# Fitting a helical minibinder to CPn_0139

The target is CPn_0139, a bacterial protein of the UPF0301 family.

Target sequence: MKIPYARLEKGSLLVASPDINQGVFARSVILLCEHSLNGSFGLILNKTLGFEISDDIFTFEKVSNHNIRFCMGGPLQANQMMLLHSCSEIPEQTLEICPSVYLGGDLPFLQEIASSESGPEINLCFGYSGWQAGQLEKEFLSNDWFLAPGNKDYVFYSEPEDLWALVLKDLGGKYASLSTVPDNLLLN

Starting minibinder, 67 residues: SDEELERQLRSAIQEVAESEGDLSDEGLAAAIELMFAGRASDNPELRRLGEELQREIGEAIALAYQQ

Predicted complex (target, then binder):
Amino acid sequence: MKIPYARLEKGSLLVASPDINQGVFARSVILLCEHSLNGSFGLILNKTLGFEISDDIFTFEKVSNHNIRFCMGGPLQANQMMLLHSCSEIPEQTLEICPSVYLGGDLPFLQEIASSESGPEINLCFGYSGWQAGQLEKEFLSNDWFLAPGNKDYVFYSEPEDLWALVLKDLGGKYASLSTVPDNLLLN
Amino acid sequence: SDEELERQLRSAIQEVAESEGDLSDEGLAAAIELMFAGRASDNPELRRLGEELQREIGEAIALAYQQ
């Protein structure tokens, strides 16, 4: 199976090199939400808060199997919540990151989409990851990050703790070999 | 009632602030649920308390990143 080429651009995934073995970015997969000459920002997809809250907190009725996933999007402005979702009916100021993956919406919008039994996938991210102008390019040239194409299935993957290894395996070749290295062996 | 929710919100704000980032998953989930209840309220004071709880949750998460 062959993954399409990815570029350093909005909608791509940044996959942390195994050599990043400390801090919030170790084994992280970041959805790049903005990339320009002025800088970049992204949301870590696979550092979840260890729980999901049922969308019925918004509806006063029991709804089946739809959950809001809470994520640590990164270390900057952790009091900011960002809504990442797959709903195609979007308010103004909502940004399409890649097909079927949108960033934006306010609390009334969240309540509306969470109340639908067949509602979209929803990630609420606290904080974000940011790069000043030129910084991400330098980190990429230093092999801190590998690139993969973003898509709905990765962004909302049901097992976030397995996402890093999954994306590396799907990239194939030397990347697949890296997916099997335990992080404690890299720490020596 | 609004009075009960206000008491719960004020208690959660204090508990999260005093935790210094050391909250159980259950405690954090409960705080997030209260934050949403406050922010969704028709009562402006409860909305303001929900926003304050959100700030405390964010600071607690930021502290956890530093550990």
């Amino acid at each position: 199976m062959k993954i399409p080429y990815a570029r350093l651009e909005k909608g791509s995934l940044l996959v942390a090199s195994p050599d990043i073995n400390q801090g919030v970015f170790a084994r992280s997969v970041i959805l790049l939400c903005e990339h320009s000459l002025n800088g970049s920002f992204g949301l870590i997809l696979n550092k979840t808060l260890g729980f999901e809250i049922s969308d019925d907190i918004f509806t006063f009725e029991k709804v089946s199997n739809h959950n809001i996933r809470f994520c640590m999007g990164g270390p900057l402005q952790a009091n900011q919540m960002m809504l990442l979702h797959s709903c195609s009916e979007i308010p103004e100021q909502t940004l399409e990151i890649c097909p079927s993956v949108y960033l934006g919406g306010d609390l009334p919008f969240l309540q509306e989409i969470a109340s639908s039994e067949s509602g979209p996938e929803i990630n609420l991210c606290f904080g974000y990851s940011g790069w000043q102008a030129g910084q991400l390019e330098k980190e990429f040239l230093s092999n801190d990050w590998f690139l993969a194409p973003g898509n709905k299935d990765y962004v909302f993957y049901s097992e976030p703790e397995d996402l890093w290894a999954l994306v590396l395996k799907d990239l194939g070749g030397k990347y697949a070999s890296l997916s099997t290295v335990p992080d404690n062996l890299l720490l020596n | 009632s609004d009075e009960e929710l206000e008491r719960q919100l004020r208690s959660a704000i204090q508990e999260v602030a005093e935790s210094e980032g050391d909250l159980s998953d259950e405690g954090l989930a409960a705080a997030i649920e209260l934050m949403f209840a406050g922010r969704a309220s028709d009562n402006p004071e409860l909305r303001r308390l929900g926003e304050e709880l959100q700030r405390e949750i964010g600071e607690a998460i930021a502290l956890a990143y530093q550990q």

The site is largely hydrophobic. The target's strands supply Phe51, Ile53, Phe70, Met72, Met81 and Phe126, a helix adds Leu107 and Leu110, and loops present Phe58, Pro75, Ala78 and Asn79. The binder meets this surface with its second and third helices.

All structures and effects on binding described here are computed, and none has been tested by experiment. Each step changes the reference, meaning the best design so far. Target residues are labelled as such, and all others belong to the binder.

## 1. Ala62Leu

Consider Ala62Leu: predicted affinity rises sharply over the starting design. Ala62, on helix 3, only grazes target Ala78, whereas leucine rests against both target Pro75 and Ala78. The larger side chain probably buries a nonpolar loop surface that a methyl group leaves exposed. Although Glu33 loses contact with target Ile53, this variant becomes the reference.

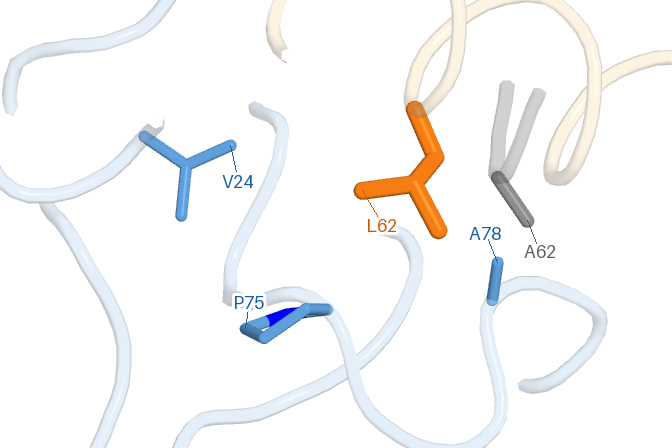
Ala62Leu beside target Val24, Pro75 and Ala78, with the old side chain gray, the new one orange and target residues blue. Here and below, any dashes link polar atoms that lie close in one sampled model; the description keeps to bonds found in a majority of the models.

## 2. Arg39Gln

Arg39Gln gives a binder predicted to be on par with the reference. On helix 2, arginine brushes target Met81 and Leu107, and glutamine brushes only the latter. Such marginal contacts seem to contribute little. Arg39 stays.

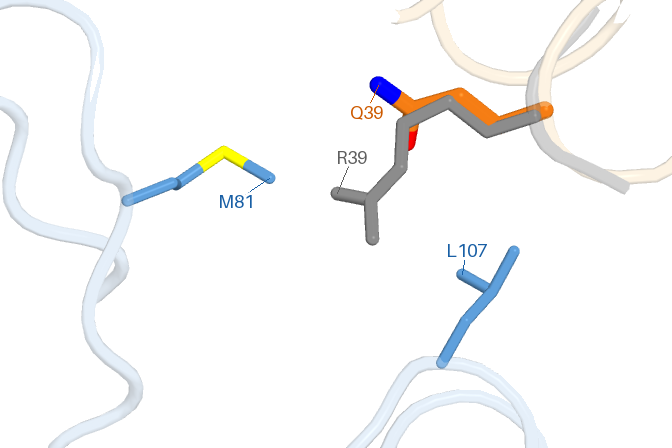
Arg39Gln with target Met81 and Leu107.

## 3. Ile32Leu

In this binder, Ile32Leu greatly reduces predicted binding. Ile32, on helix 2, nestles among target Phe51, Ile53 and Phe70, but the leucine variant cannot be placed reliably on the target. The two residues match in size and differ in where they branch, so this pocket appears to select for shape. The change is dropped.

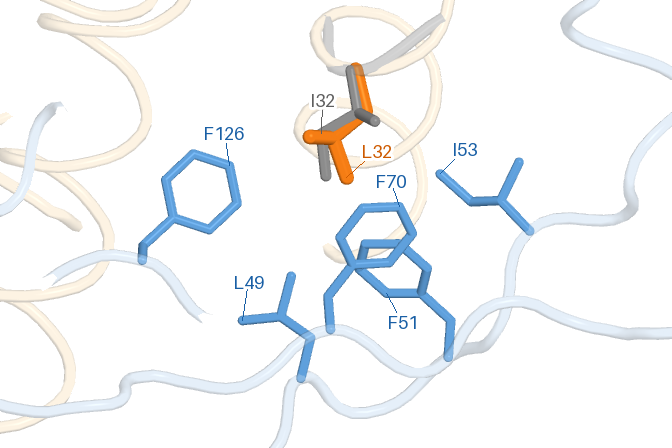
Ile32Leu, overlaid on the earlier pose, with target Phe51, Ile53 and Phe70.

## 4. Glu33Phe + Met35Tyr

The predicted affinity of the Glu33Phe + Met35Tyr variant falls steeply. In the reference, Glu33 lies against target Ile57 and Met35 against target Met81. The variant has no dependable binding mode. Rigid rings may crowd places that flexible chains fit, though either change could be responsible. Neither is kept.

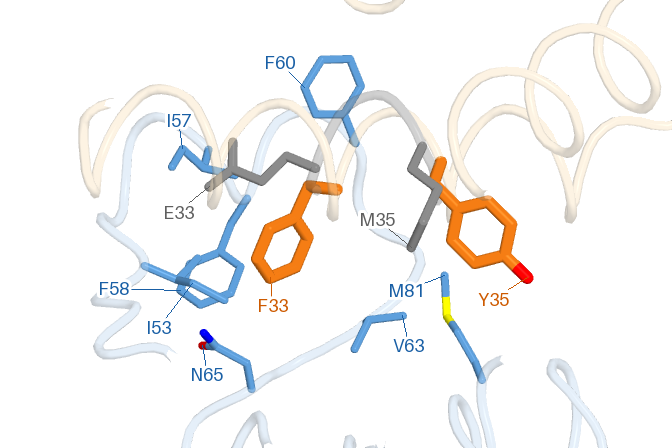
Glu33Phe + Met35Tyr near target Ile53, Ile57, Phe60 and Met81.

## 5. Asp25Lys + Phe36Trp + Gly58Met

Carrying Asp25Lys + Phe36Trp + Gly58Met, the binder is expected to bind far worse than the reference. Asp25 leans on target Phe51, and Gly58 skims target Ala78 and Phe126. Phe36 is enclosed by target Ile57, Phe58, Phe70, Met81, Leu107 and Leu110. No convincing complex emerges. Extra bulk at 36 or 58 is a plausible cause, but the charge reversal at 25 cannot be excluded. All are discarded.

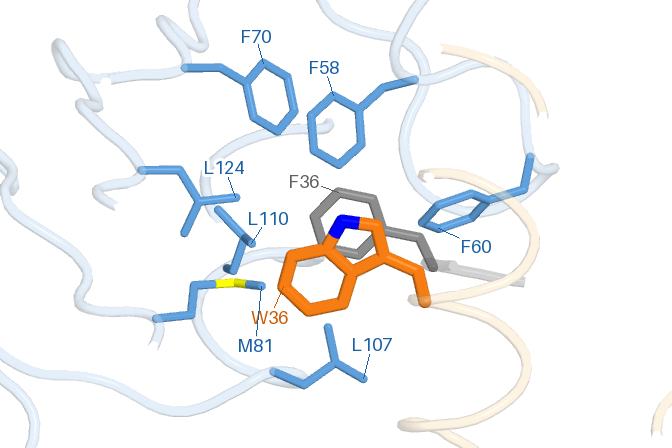
Phe36Trp amid target Phe58, Phe70, Met81, Leu107 and Leu110.

## 6. Ala40Leu + Leu62Phe + Tyr65Val

With Ala40Leu + Leu62Phe + Tyr65Val, modelled affinity is lowered. Leu40 firms up a faint contact with target Leu107, which Arg39 now also engages. However, Phe62 holds target Pro75 without Ala78. Val65 retains target Met72 but gives up the tyrosine's contact with target Lys47 and its hydrogen bond to the backbone of target Thr48. The losses on helix 3 probably outweigh the gains, and the reference stands.

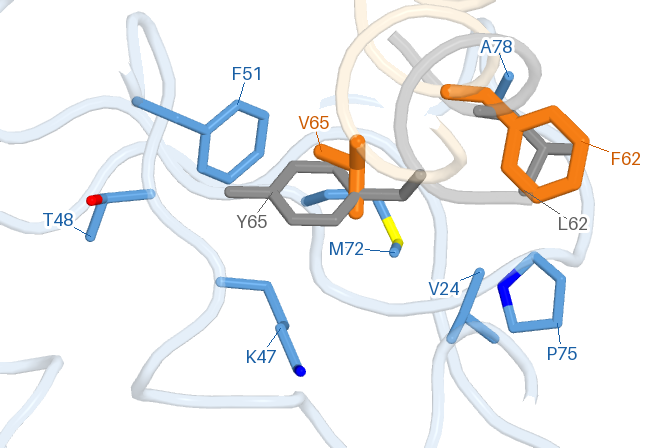
Leu62Phe and Tyr65Val with target Lys47, Thr48, Met72, Pro75 and Ala78.

## 7. Ala29Glu + Arg55His

Ala29Glu + Arg55His yields a binder predicted to be looser than the reference. Position 29 still meets target Phe51 and Ile53, position 55 still meets target Asn79, and Met35 gains target Phe126. These contacts do not explain the decline, although a new carboxylate near target Glu52 might be repelled. The pair is set aside.

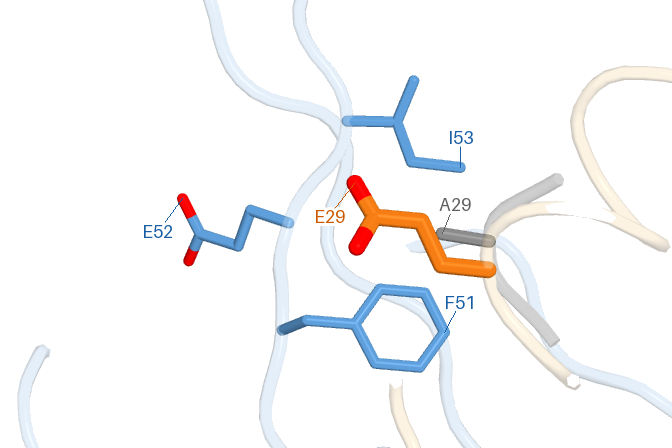
Ala29Glu beside target Phe51, Glu52 and Ile53.

## 8. Gln54Met + Leu62Glu + Gln66Met

Here, Gln54Met + Leu62Glu + Gln66Met severely weakens predicted binding. Gln54 lies against target Met81 and hydrogen-bonds to the backbone of target Asn79, a bond methionine cannot reproduce. Glu62 puts a charge where leucine covered target Pro75 and Ala78, while Gln66 had only grazed target Val24. The variant's placement is uncertain, with the changes at 54 and 62 the likelier causes. None is retained.

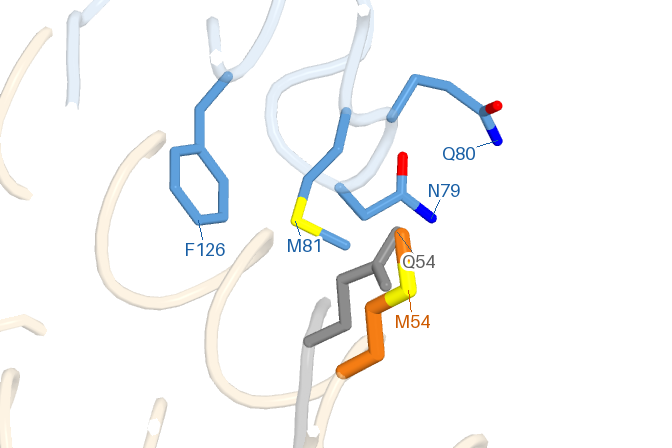
Gln54Met with target Asn79, Gln80, Met81 and Phe126.

## 9. Leu28Phe + Ile57Leu

Computed affinity for the Leu28Phe + Ile57Leu variant decreases sharply. Leu28 normally sits against target Leu49 and Phe51, and Ile57 against target Phe126. Both replacements are hydrophobic, yet no trustworthy arrangement results, suggesting that at least one of these positions needs a particular shape. The reference is unchanged.

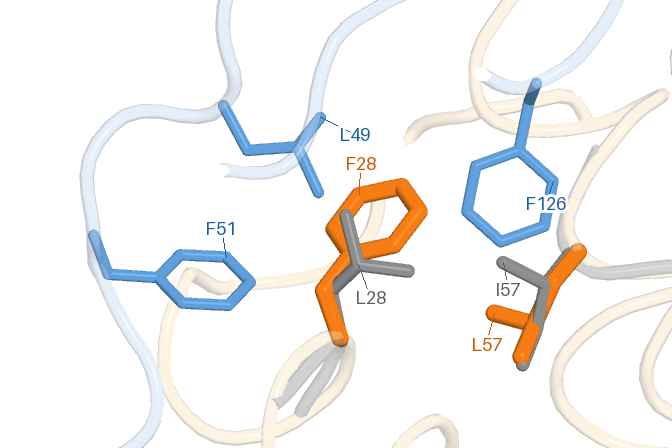
Leu28Phe + Ile57Leu, overlaid on the earlier pose, with target Leu49, Phe51 and Phe126.

## 10. Ala29Lys + Glu59Gln

Carrying Ala29Lys + Glu59Gln, the binder is predicted to bind better than the reference. Lys29 keeps target Phe51 and Ile53 as neighbours, and position 59 still just reaches target Ala78. No salt bridge appears, but both changes make the binder more positive, which may suit nearby acidic groups such as target Glu52. That reading also fits step 7. Both changes enter the new reference.

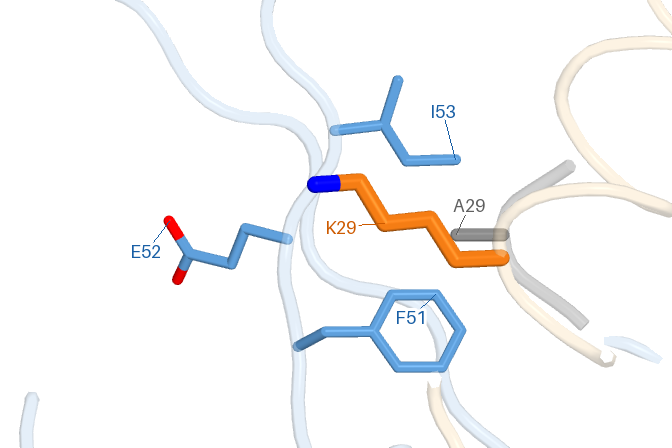
Ala29Lys beside target Phe51, Glu52 and Ile53.

## 11. Ile32Tyr

Consider Ile32Tyr: predicted affinity drops far below that of the reference. The binder adopts a different pose, with tyrosine against target Leu49 and Met72 instead of target Phe51, Ile53 and Phe70. The ring is presumably too large for a pocket that already disfavors leucine. Ile32 stays.

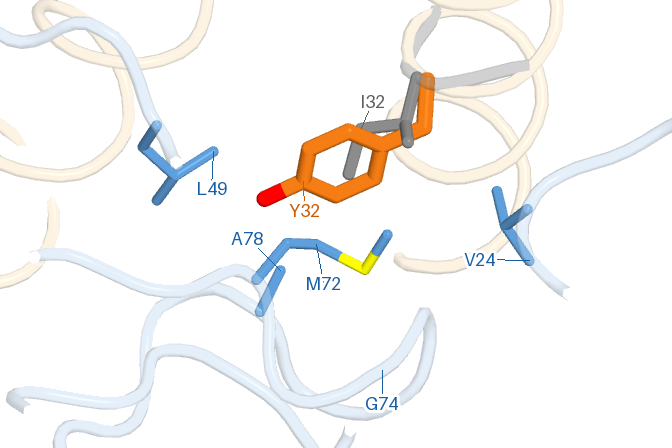
Ile32Tyr, with the earlier binder overlaid on the variant's pose, near target Leu49, Met72 and Ala78.

## 12. Gln59Tyr + Leu62Met

Gln59Tyr + Leu62Met makes a binder modelled as looser than the reference. Tyr59 presses more fully on target Ala78 than glutamine does, and Met62 keeps target Pro75 and Ala78. The contacts leave the loss unexplained, though methionine's flexibility may make it costlier to hold in place. Both are dropped.

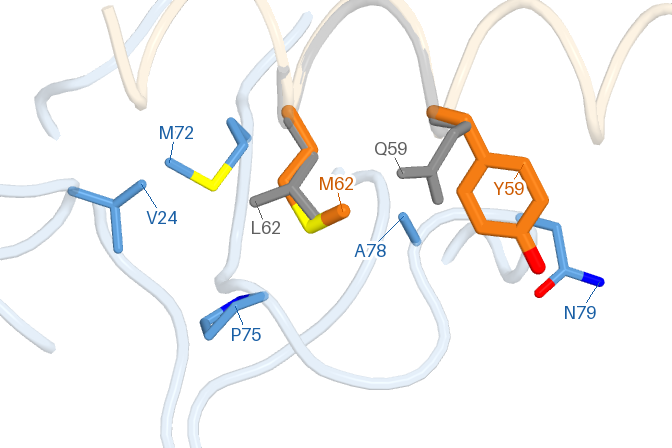
Gln59Tyr + Leu62Met with target Pro75, Ala78 and Asn79.

## 13. Glu33Lys + Arg55Asp + Ala64Ser

In this binder, Glu33Lys + Arg55Asp + Ala64Ser boosts predicted binding. Glu33 touched target Ile53 and Ile57. Lysine instead lies along target Ile53 and Phe60 and forms a salt bridge with target Asp55. The binder's own Asp55 adds a hydrogen bond to target Asn79, which arginine merely leaned on. Position 64 makes no steady contact before or after.

Helix 2 also engages more widely: Ala37 meets target Phe60, Arg39 target Leu107, and Ala40 target Phe58. The new polar pairings probably help, although their shares cannot be separated. This variant becomes the reference.

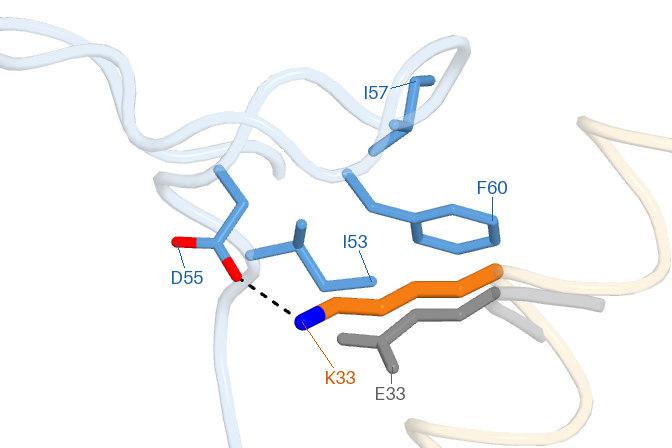
Glu33Lys with target Ile53, Asp55, Ile57 and Phe60.

## 14. Asp55Tyr + Gln59His + Ile61Asp

The expected affinity of the Asp55Tyr + Gln59His + Ile61Asp variant decreases greatly. The changes remove the aspartate that bonds to target Asn79, alter a glancing contact with target Ala78, and put a charge where Ile61 covered target Leu49, Met72 and Phe126. No reliable complex is found. The cost of burying a carboxylate at 61 is the likeliest reason, though it is not tested alone. None is kept.

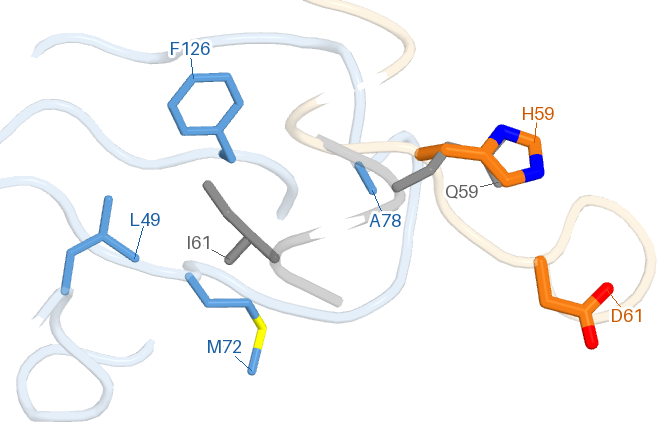
Gln59His and Ile61Asp, overlaid on the earlier pose, with target Leu49, Met72, Ala78 and Phe126.

## 15. Gly58Ala

Carrying Gly58Ala, the binder is predicted to bind worse than the reference. The methyl group turns light contacts with target Ala78, Asn79 and Phe126 into firm ones. Yet Asp55 no longer nests against target Asn79, and Leu62 loses target Ala78. Alanine seems to act as a wedge where glycine lets helix 3 approach closely, which would also fit the methionine of step 5. Gly58 stays.

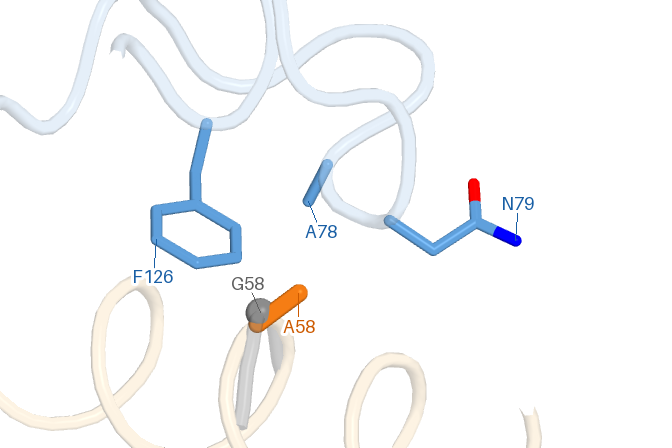
Gly58Ala with target Ala78, Asn79 and Phe126.

## 16. Leu28Gln + Phe36Tyr

With Leu28Gln + Phe36Tyr, computed affinity is much lower. Gln28 keeps target Phe51 but loses target Leu49. Tyr36 stays among target Ile57, Phe58, Leu107, Leu110 and Leu124 but loses target Phe70 and Met81, and Arg39 parts from target Leu107. Each change brings a polar group into nonpolar surroundings, so either or both may be costly. The pair is discarded.

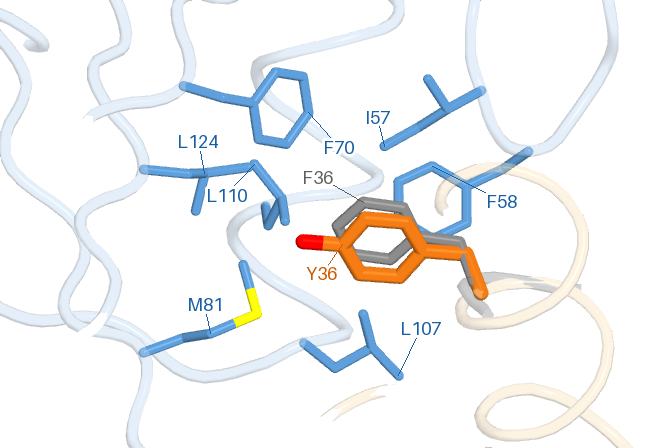
Phe36Tyr amid target Phe58, Phe70, Met81, Leu107 and Leu110.

## 17. Ile57Tyr

Ile57Tyr gives a binder predicted to be looser than the reference. Tyrosine keeps target Phe126 and reaches target Leu49, but helix 2 pays a price. Asp25 loses target Phe51, Leu28 loses target Leu49, and Ile32 trades target Ile53 for Phe126. The ring appears to unsettle its neighbours' fit. Ile57 stays.

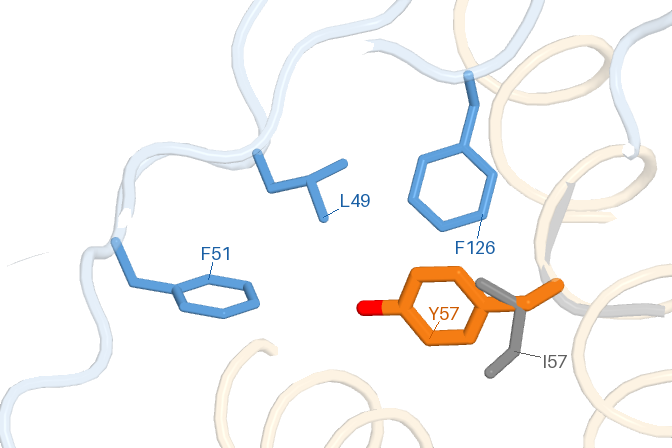
Ile57Tyr with target Leu49, Phe51 and Phe126.

## 18. Ile32Val + Gln59Glu

In this binder, Ile32Val + Gln59Glu leaves predicted binding about the same. Valine preserves the contacts with target Phe51, Ile53 and Phe70, and position 59 still skims target Ala78. Asp25 slips from target Phe51, and Lys33 sits less closely against target Asp55. Valine shares isoleucine's β-branch, which may be why it is tolerated where leucine and tyrosine are not. The neutral result also hints that Lys29 mattered more than Gln59 in step 10. The reference stands.

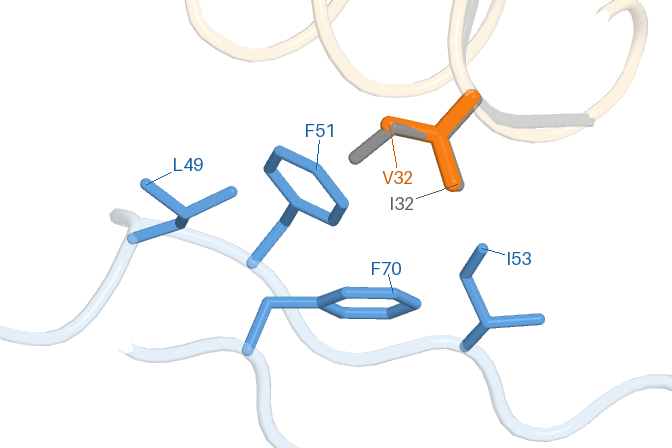
Ile32Val with target Leu49, Phe51, Ile53 and Phe70.

## What the target asks of a binder

The best design is that of step 13, carrying Ala29Lys + Glu33Lys + Arg55Asp + Glu59Gln + Leu62Met's precursor, Leu62 (from Ala62Leu), together with Ala64Ser. Its interface is modelled with confidence, and it is predicted to bind far better than the starting design.

Final sequence: SDEELERQLRSAIQEVAESEGDLSDEGLKAAIKLMFAGRASDNPELRRLGEELQDEIGQAILLSYQQ

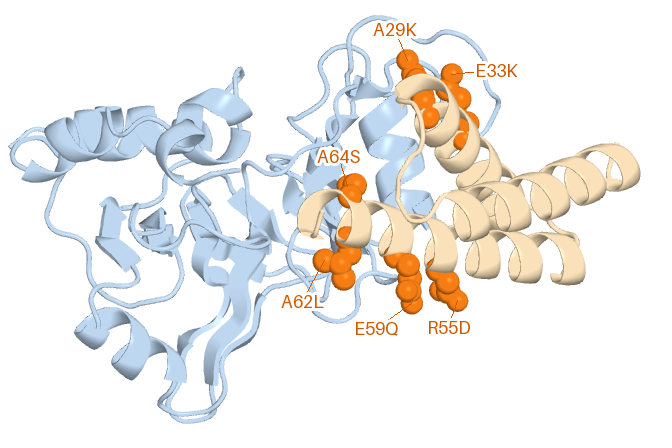
The final complex, with the target pale blue, the binder pale orange and side chains that differ from the start shown as orange spheres.

The predictions favor a closely fitted nonpolar core. On helix 2, that means a β-branched residue at 32, phenylalanine in the deep pocket at 36, and leucine at 28. On helix 3, they favor isoleucines at 57 and 61 over target Phe126, glycine at 58 for close approach, and leucine at 62 against target Pro75 and Ala78. The evidence is most direct at 32, 57, 58 and 62, each of which was changed alone.

Around this core, the favored designs keep Gln54 and Tyr65 bonded to the target backbone. They place lysines at 29 and 33 near the target's acidic residues, and aspartate at 55 beside target Asn79. Position 39 accepts glutamine as readily as arginine.

The predictions argue against larger rings in filled pockets, polar or charged groups in the core, and any added contact that displaces its neighbours.